# Editing a minibinder against THEM4

The target is acyl-coenzyme A thioesterase THEM4: MPFNYSDDYCFACGKKNPIGLKLDVKTSDGKAWAEFVPRKEFEGYHGYLHGGIIATLLDEIMVYAAHTVRIPSLTAELTVRYKKPALIGSRLLIEGKVVQNRGRLIRTEGTIKNEEGDIIATARATYMQVSG

The starting design is an 88-residue minibinder: GNIDRDELLERIRENYEEHKDEPDIYDYDFQGFVVSGYIWDDDGEVDVTVTILTEEYDILGSMEAPEEWAEEMFEAFADLAVEVVREQ

Structure prediction before any mutation:
């Protein structure tokens, strides 16, 4: 069964969540990407996107990438490195890709860039399919 | 199960030295288990992760460190690996 990411209350991609990010994720085998324009409601430090939302974007994009190769598993670890602040109102490109798919283990990497091509943040994640 | 702590440590060192200039994921079999070396180069910030797994790729233990602390981590990981494998 395909995992339905868009008809639920998911904070990141859910169409029904009134306070959600409503991320529109596109996928290709082993990869995922989306564009996102931070709204004022997602402000952290004045004028800048909250770091927790940056982490959410990276987590979501990498989950989508992982799901292109295997049925749902849980995020076991997420590592985010923040490089530059992301301005409210700026257009961001969020990308994720699978870098390892072996047994119950999937590893992914992700990036966020601004329109100038600057790296805003990078990430890696590990997913484990829970047995039983 | 059992593994040899000192042989594991030496194999981890060899794997890192062989691949440190080409960051990627490098898995190898070791005494009935899989050991995975993951060198993540993030624009000059390099992290090294070592993971021990079953042959089915179930994670048994994992440690990571910035590259400049990799050797200390390899020693600690070798100790961890002996303990987690014993529980198998």
């Amino acid at each position: 069964m395909p995992f339905n990411y868009s008809d639920d209350y998911c904070f990141a991609c859910g169409k029904k969540n009134p306070i959600g990010l409503k991320l529109d994720v596109k996928t290709s085998d082993g990869k995922a990407w989306a564009e996102f324009v931070p709204r004022k409601e997602f402000e952290g430090y004045h004028g800048y996107l909250h770091g927790g939302i940056i982490a959410t974007l990276l987590d979501e994009i990498m989950v989508y990438a992982a799901h292109t190769v295997r049925i749902p598993s849980l995020t076991a670890e997420l590592t985010v490195r923040y490089k530059k602040p992301a301005l409210i109102g700026s257009r961001l490109l969020i990308e994720g890709k699978v870098v390892q798919n072996r047994g119950r283990l999937i590893r992914t990497e992700g990036t966020i860039k601004n329109e100038e091509g600057d790296i805003i943040a990078t990430a890696r994640a590990t997913y484990m399919q829970v047995s039983g | 199960g059992n593994i040899d702590r000192d042989e594991l440590l030496e194999r981890i060192r060899e794997n890192y030295e062989e691949h440190k200039d080409e960051p990627d994921i490098y898995d190898y079999d070791f005494q009935g288990f899989v050991v995975s070396g993951y060198i993540w180069d993030d624009d000059g910030e390099v992290d090294v992760t070592v993971t021990i797994l079953t042959e089915e790729y179930d994670i048994l233990g994992s440690m990571e460190a910035p590259e400049e602390w990799a050797e200390e981590m390899f020693e600690a990981f070798a100790d961890l690996a002996v303990e987690v494998v014993r529980e198998q």

The site lies mostly on the target's β-strands. It is rich in basic residues (R81, K83, R102, R104, R107 and R124), with nonpolar patches at V99, L105 and M128. The binder faces it with its own strands and their connecting loops. All structures here are computed, and each effect on binding is a judgment of a modelled interface rather than a measurement.

Edits always name binder residues. Each variant is made from, and compared with, the working design, meaning the best one so far.

## 1. E45T

Binder E45, on strand 3, forms salt bridges with target R81 and K83 and a backbone hydrogen bond to R81. The predicted outcome of E45T is a loss of binding. The variant cannot be placed reliably on the target, perhaps because short, neutral threonine offers these basic residues no countercharge.

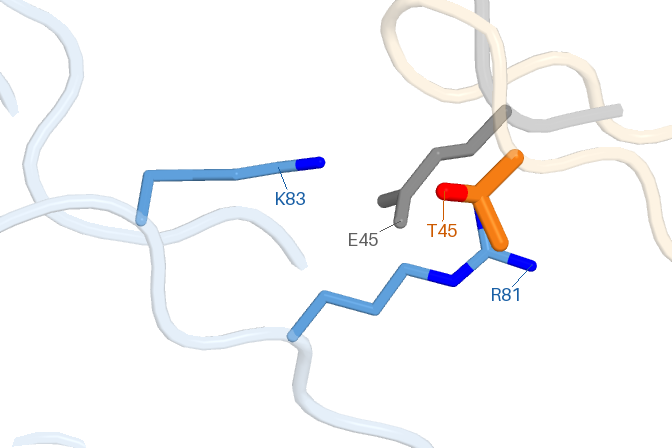
E45T beside target R81 and K83; close-ups show the old side chain in gray, the new one in orange and target residues in blue. Each close-up shows one of several predicted models, with close polar atoms joined by dashes; the discussion ignores those that don't recur across predictions.

## 2. D42S

Binder D42, on strand 2, lies against target R81 and T122, pairs with the charges of R81 and K83, and hydrogen-bonds to T122. Against the target, D42S makes for a better predicted binder and is carried forward.

Serine keeps the T122 bond and hydrogen-bonds to K83, including through the backbone. Binder I25 now reaches target R107 and binder W40 reaches T122, although binder D47 loses its salt bridge with R124. The small hydroxyl group may let the surfaces settle together in a way that outweighs the lost charge.

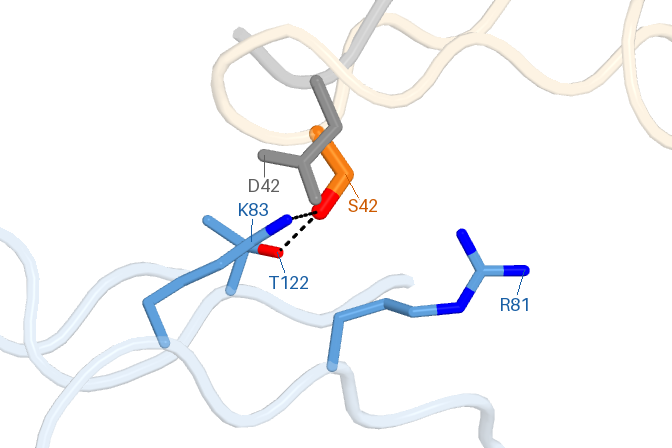
D42S with target R81, K83 and T122.

## 3. D47Y

Binder D47, on strand 3, retains a salt bridge with target R81. For the binder carrying D47Y, the modelled association is strongly disfavored relative to the working design. No dependable bound arrangement emerges. Tyrosine removes the charge and adds a bulky ring, and both probably hurt.

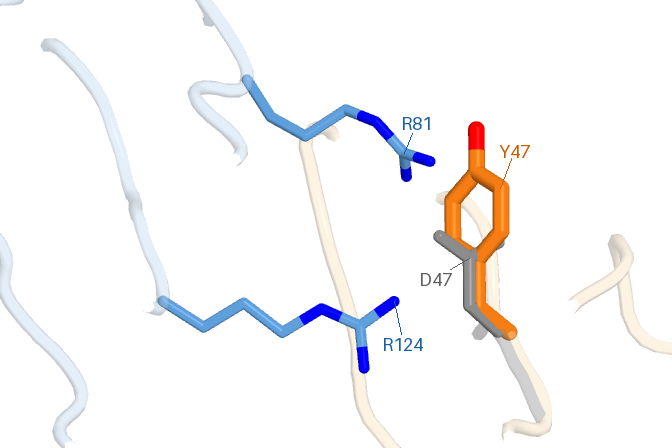
D47Y, laid onto the earlier design's pose, with target R81 and R124.

## 4. E45D

In the working design, binder E45 forms a salt bridge with target K83. The E45D edit is predicted to spare affinity, leaving it about level, and is not adopted. Aspartate pairs with both R81 and K83, which suggests that charge matters more here than side-chain length.

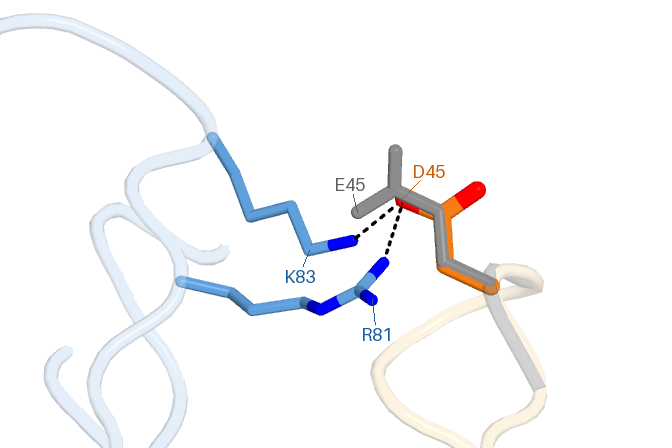
E45D with target R81 and K83.

## 5. W40Q/Y57L

Binder W40, on strand 2, spreads across target T79, R81, E109, T122, A123 and R124. Binder Y57, in a loop, rests against target R102 and L105. The computed outcome of W40Q/Y57L is a large loss of binding, with no trustworthy placement on the target. Aromatic rings lie well against arginines and nonpolar groups, so losing that broad surface is a likely cause, but neither edit can be singled out.

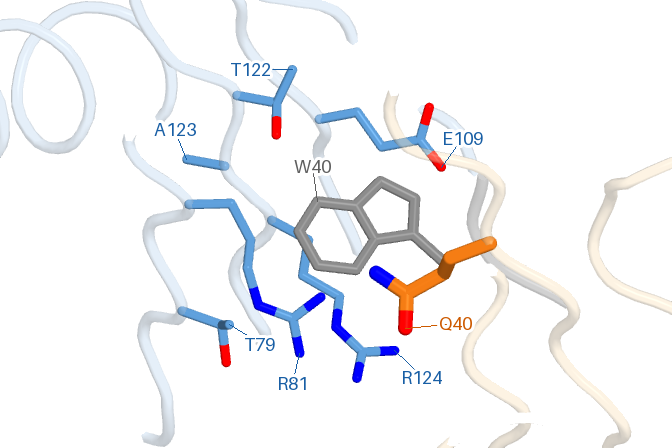
W40Q, laid onto the earlier design's pose, with target T79, R81, E109, T122, A123 and R124.

## 6. G1H

G1, the binder's first residue, has no lasting contact with the target. G1H makes for an essentially unchanged binder in the prediction, and the working design stays. Histidine finds no regular partner either, which probably explains the indifference.

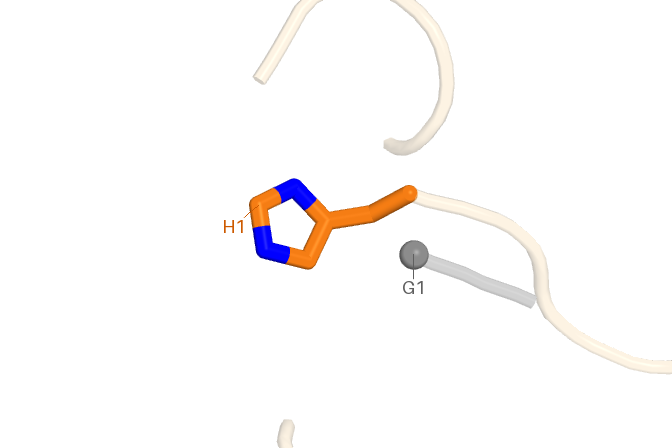
G1H, with no target residue close enough to draw.

## 7. D27N

Binder D27, on strand 1, hydrogen-bonds to target Q100. With D27N, the predicted association is strongly disfavored. Asparagine only grazes Q100 and R102. It is about the size of aspartate but neutral, with a hydrogen-bond donor in place of one acceptor oxygen, so the carboxylate itself seems to matter.

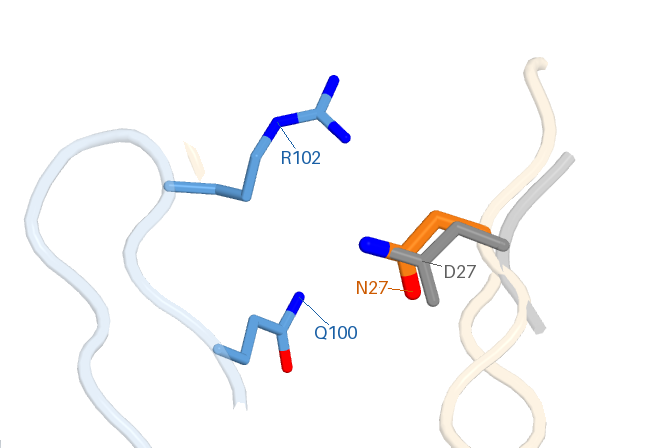
D27N with target Q100 and R102.

## 8. I25F

Binder I25, also on strand 1, nestles against target V99, Q100 and R107. The I25F edit is expected to compromise affinity severely. The variant's position on the target becomes uncertain. Both residues are hydrophobic, so shape is the likely problem: a rigid ring may not fit where a compact, branched side chain does.

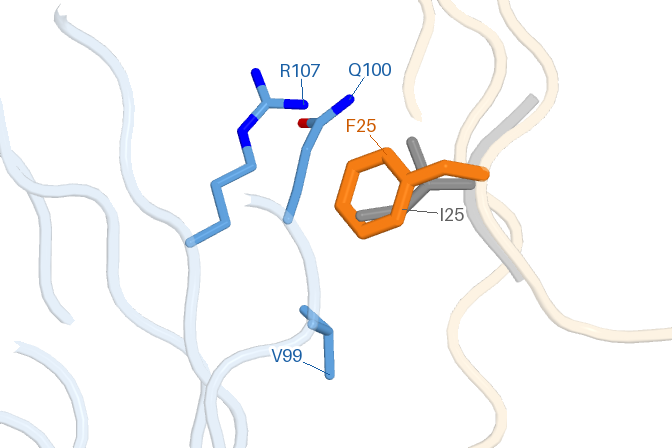
I25F with target V99, Q100 and R107.

## 9. E45W

This variant returns to binder E45 and its salt bridge with target K83. The predicted outcome of E45W is a loss of binding. Tryptophan leans on R81, but the salt bridge is gone and binder S42 loses a hydrogen bond to K83. As with threonine, a neutral residue appears to be a poor substitute for an acid here.

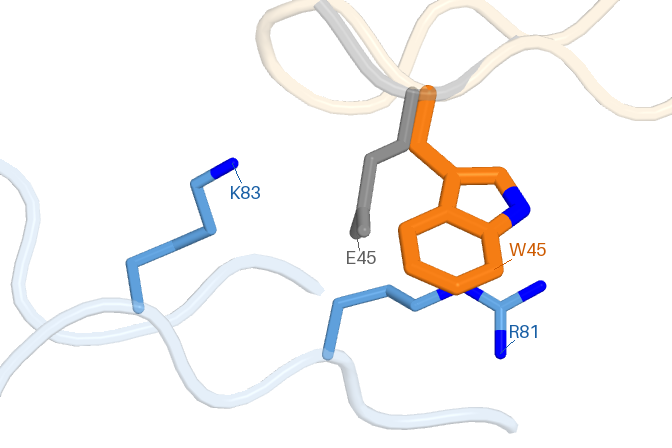
E45W with target R81 and K83.

## 10. D47N

Binder D47 pairs with the charge of target R81. Against the target, D47N makes for a worse binder in the model. Asparagine still touches R81 but cannot form a salt bridge. Since size hardly changes, the result points to charge, and the steeper fall with tyrosine suggests an added cost of bulk.

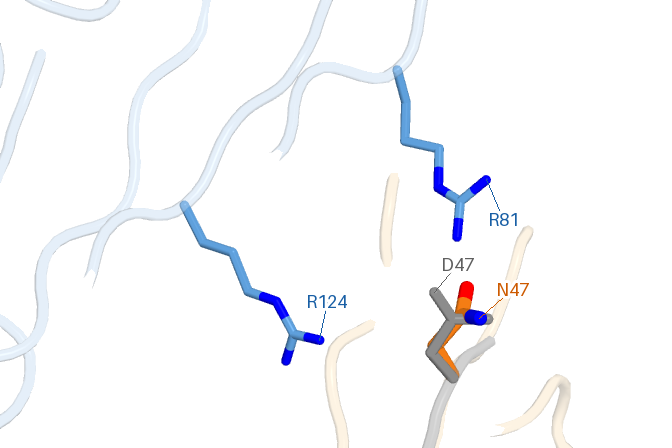
D47N with target R81 and R124.

## 11. E45L/D58A

Binder E45 forms a salt bridge with target K83, and the binder's loop residue D58 forms one with target R104. For the binder carrying E45L/D58A, the computed association is far less favorable than for the working design. No convincing complex is found. Removing acids from both ends of a basic site is a plausible cause, though the share due to D58A is unknown.

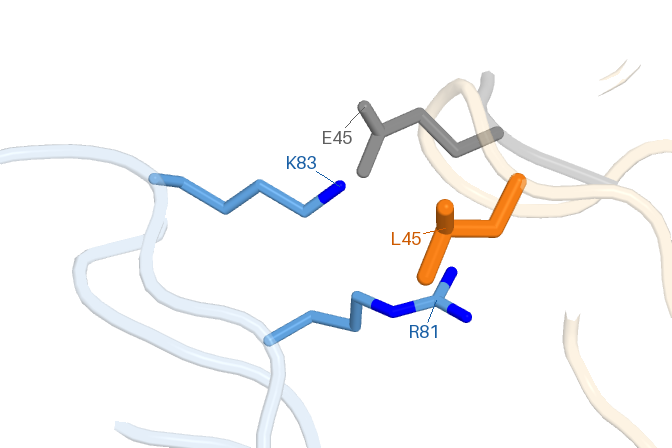
E45L, laid onto the earlier design's pose, with target R81 and K83.

## 12. D27Q

Binder D27 supplies a hydrogen bond to target Q100. The D27Q edit is predicted to compromise affinity heavily, and the variant has no well-defined seat on the target. Glutamine is both neutral and longer than aspartate, and either difference could be responsible.

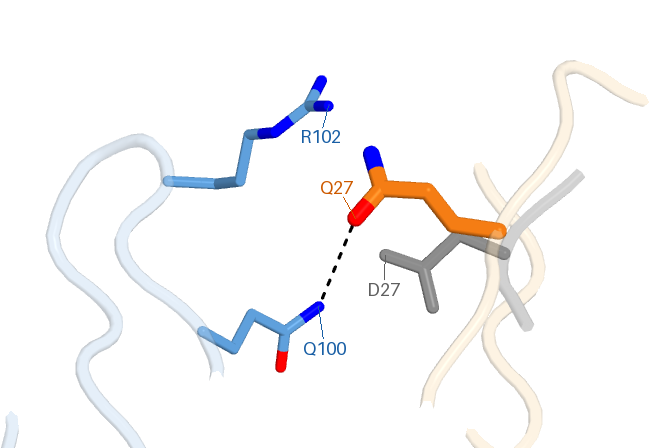
D27Q with target Q100 and R102.

## 13. E64I

Binder E64, on strand 4, forms a salt bridge with target R124. The modelled outcome of E64I is a loss of binding. Isoleucine merely brushes R124, so it seems to give up a charge pair without adding useful nonpolar contact.

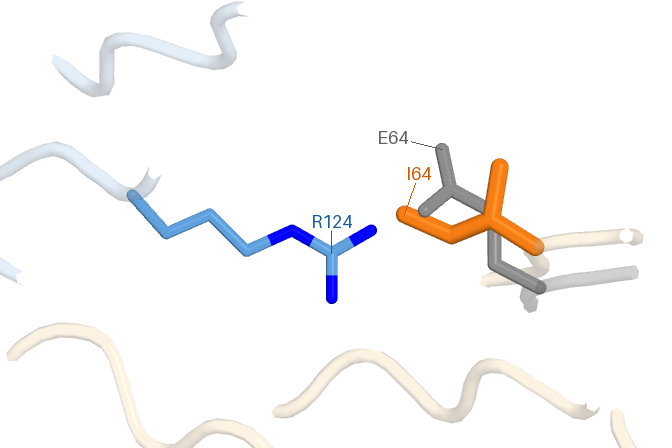
E64I with target R124.

## 14. D27E

This edit keeps the charge of binder D27, the partner of target Q100, but lengthens the side chain. D27E makes for a much worse predicted binder.

Glutamate leaves Q100 to lie against R102 and form a salt bridge with it, and binder E45 gains contact with target R81. However, binder S36 loses its hydrogen bond to target R107, and binder I59 comes away from target M128. The extra length apparently disturbs the wider fit by more than the new salt bridge repays.

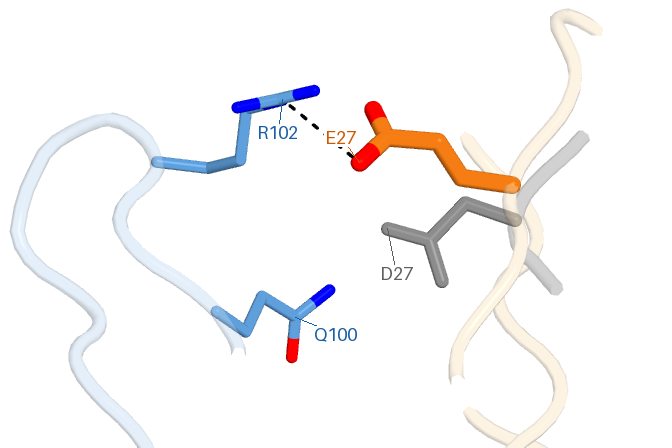
D27E with target Q100 and R102.

## 15. Q31E/G37L

Neither binder Q31, in a loop, nor binder G37, on strand 2, touches the target consistently. With Q31E/G37L, the predicted association is favored over the working design, and both edits join D42S.

The new residues also stay off the target, so contacts do not explain the gain. Leucine might steady the strand, and glutamate might add long-range attraction to a basic site, but neither edit is tested alone.

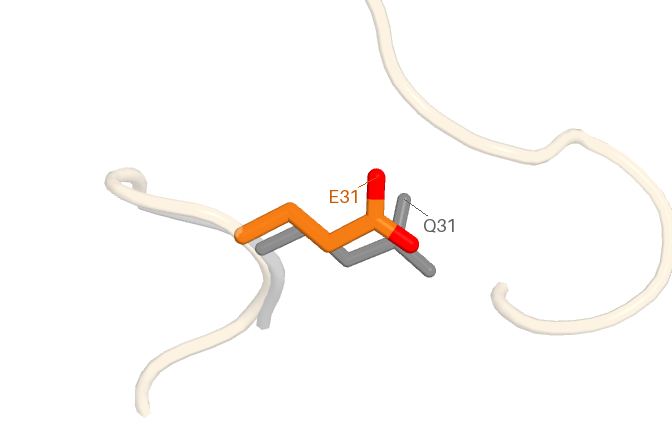
Q31E, with no target residue close enough to draw.

## 16. D27Q

In the updated working design, binder D27 still hydrogen-bonds to target Q100. On this background too, D27Q is predicted to compromise affinity severely. Glutamine does bond to Q100 here, but binder S36 loses its bond to target R107, as it did with D27E. Reaching Q100 is apparently not enough, and aspartate's length and charge both seem to count.

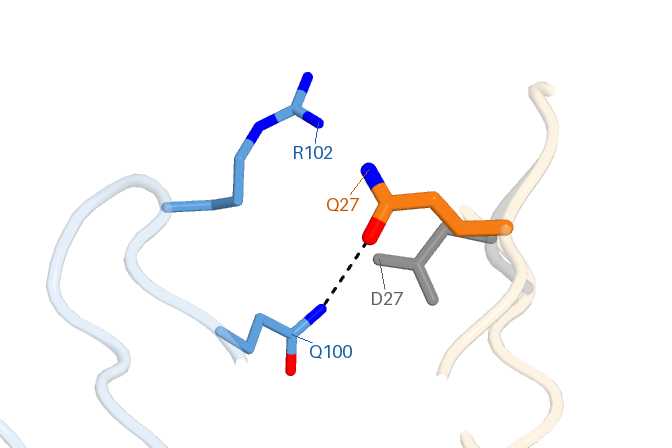
D27Q with target Q100 and R102.

## 17. D79N

Binder D79 sits on helix 2, with no persistent target contact. The computed outcome of D79N is a gain in binding, and the edit enters the working design. Asparagine makes no regular contact either, so the interface offers no explanation. Any effect is presumably indirect.

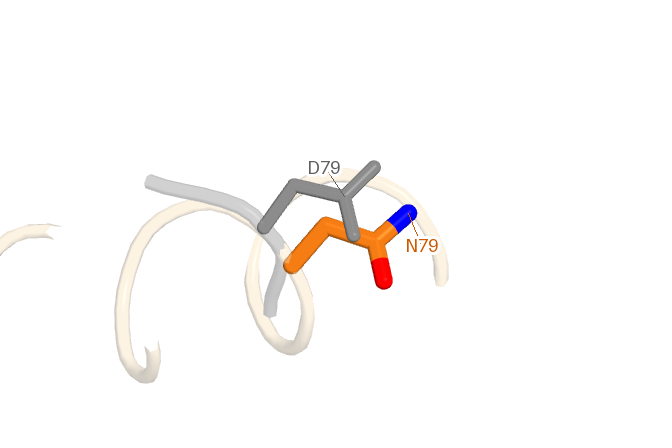
D79N, with no target residue close enough to draw.

## 18. D27E/D47E

Binder D27 hydrogen-bonds to target Q100, and binder D47 forms a salt bridge with target R81. Against the target, D27E/D47E makes for a worse predicted binder.

E27 keeps the Q100 bond and adds a salt bridge with R102, while E47 pairs with both R81 and R124. Elsewhere, hydrogen bonds disappear between binder T49 and target R124, binder Y57 and target R102, and the backbones of binder E56 and target R104. The longer acids may draw arginines away from their existing partners, though the effects of the two edits cannot be separated.

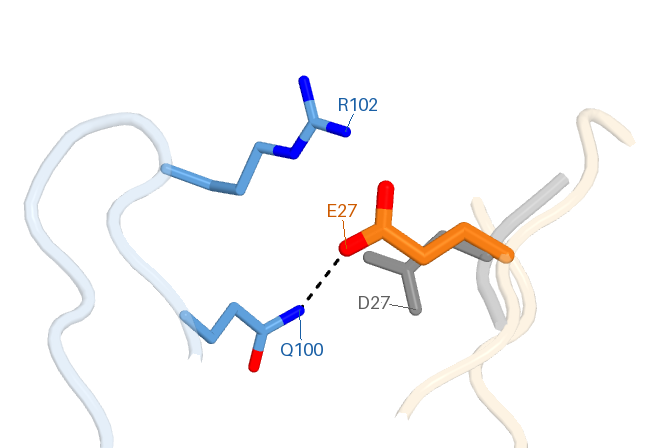
D27E with target Q100 and R102.

## The final design

The best design overall carries Q31E/G37L/D42S/D79N: GNIDRDELLERIRENYEEHKDEPDIYDYDFEGFVVSLYIWDSDGEVDVTVTILTEEYDILGSMEAPEEWAEEMFEAFANLAVEVVREQ

It is predicted to bind far better than the starting design, and its interface is modelled with confidence. Of the retained edits, only D42S is in steady contact with the target.

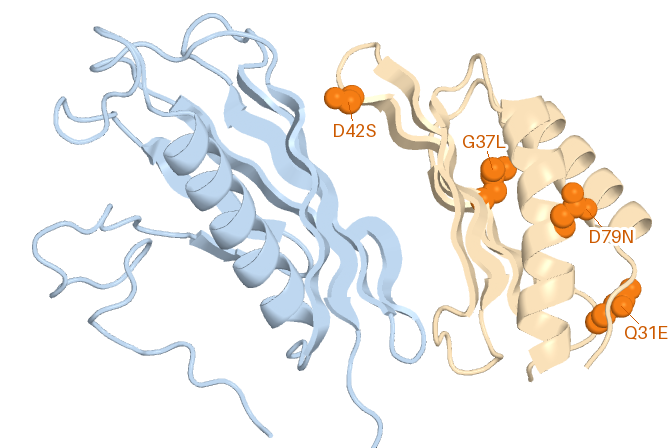
The whole final complex, with the target in pale blue, the binder in pale orange and side chains that differ from the start as orange spheres.

## What this target wants from a binder

The predictions favor acids placed precisely against this basic surface. Binder position 27 wants aspartate facing target Q100, and even close relatives fare much worse. Position 47 favors aspartate near target R81, position 45 accepts either acid near target K83, and position 64 prefers glutamate to isoleucine beside target R124. At position 42, however, a small hydrogen-bonding serine is favored over aspartate.

Nonpolar contact comes from a compact isoleucine at binder position 25 and from the rings of W40 and Y57. Those rings, like the acid at D58, are changed only in paired edits, so their individual worth is uncertain. Binder S36, Y38, T49 and T51 add hydrogen bonds to target R107, E109 and R124, but are never edited.

The predictions argue against neutralizing the acids at 27, 45, 47 and 64, against bulky rings at 25, 45 and 47, and against lengthening a side chain to win a salt bridge at the expense of the surrounding hydrogen bonds.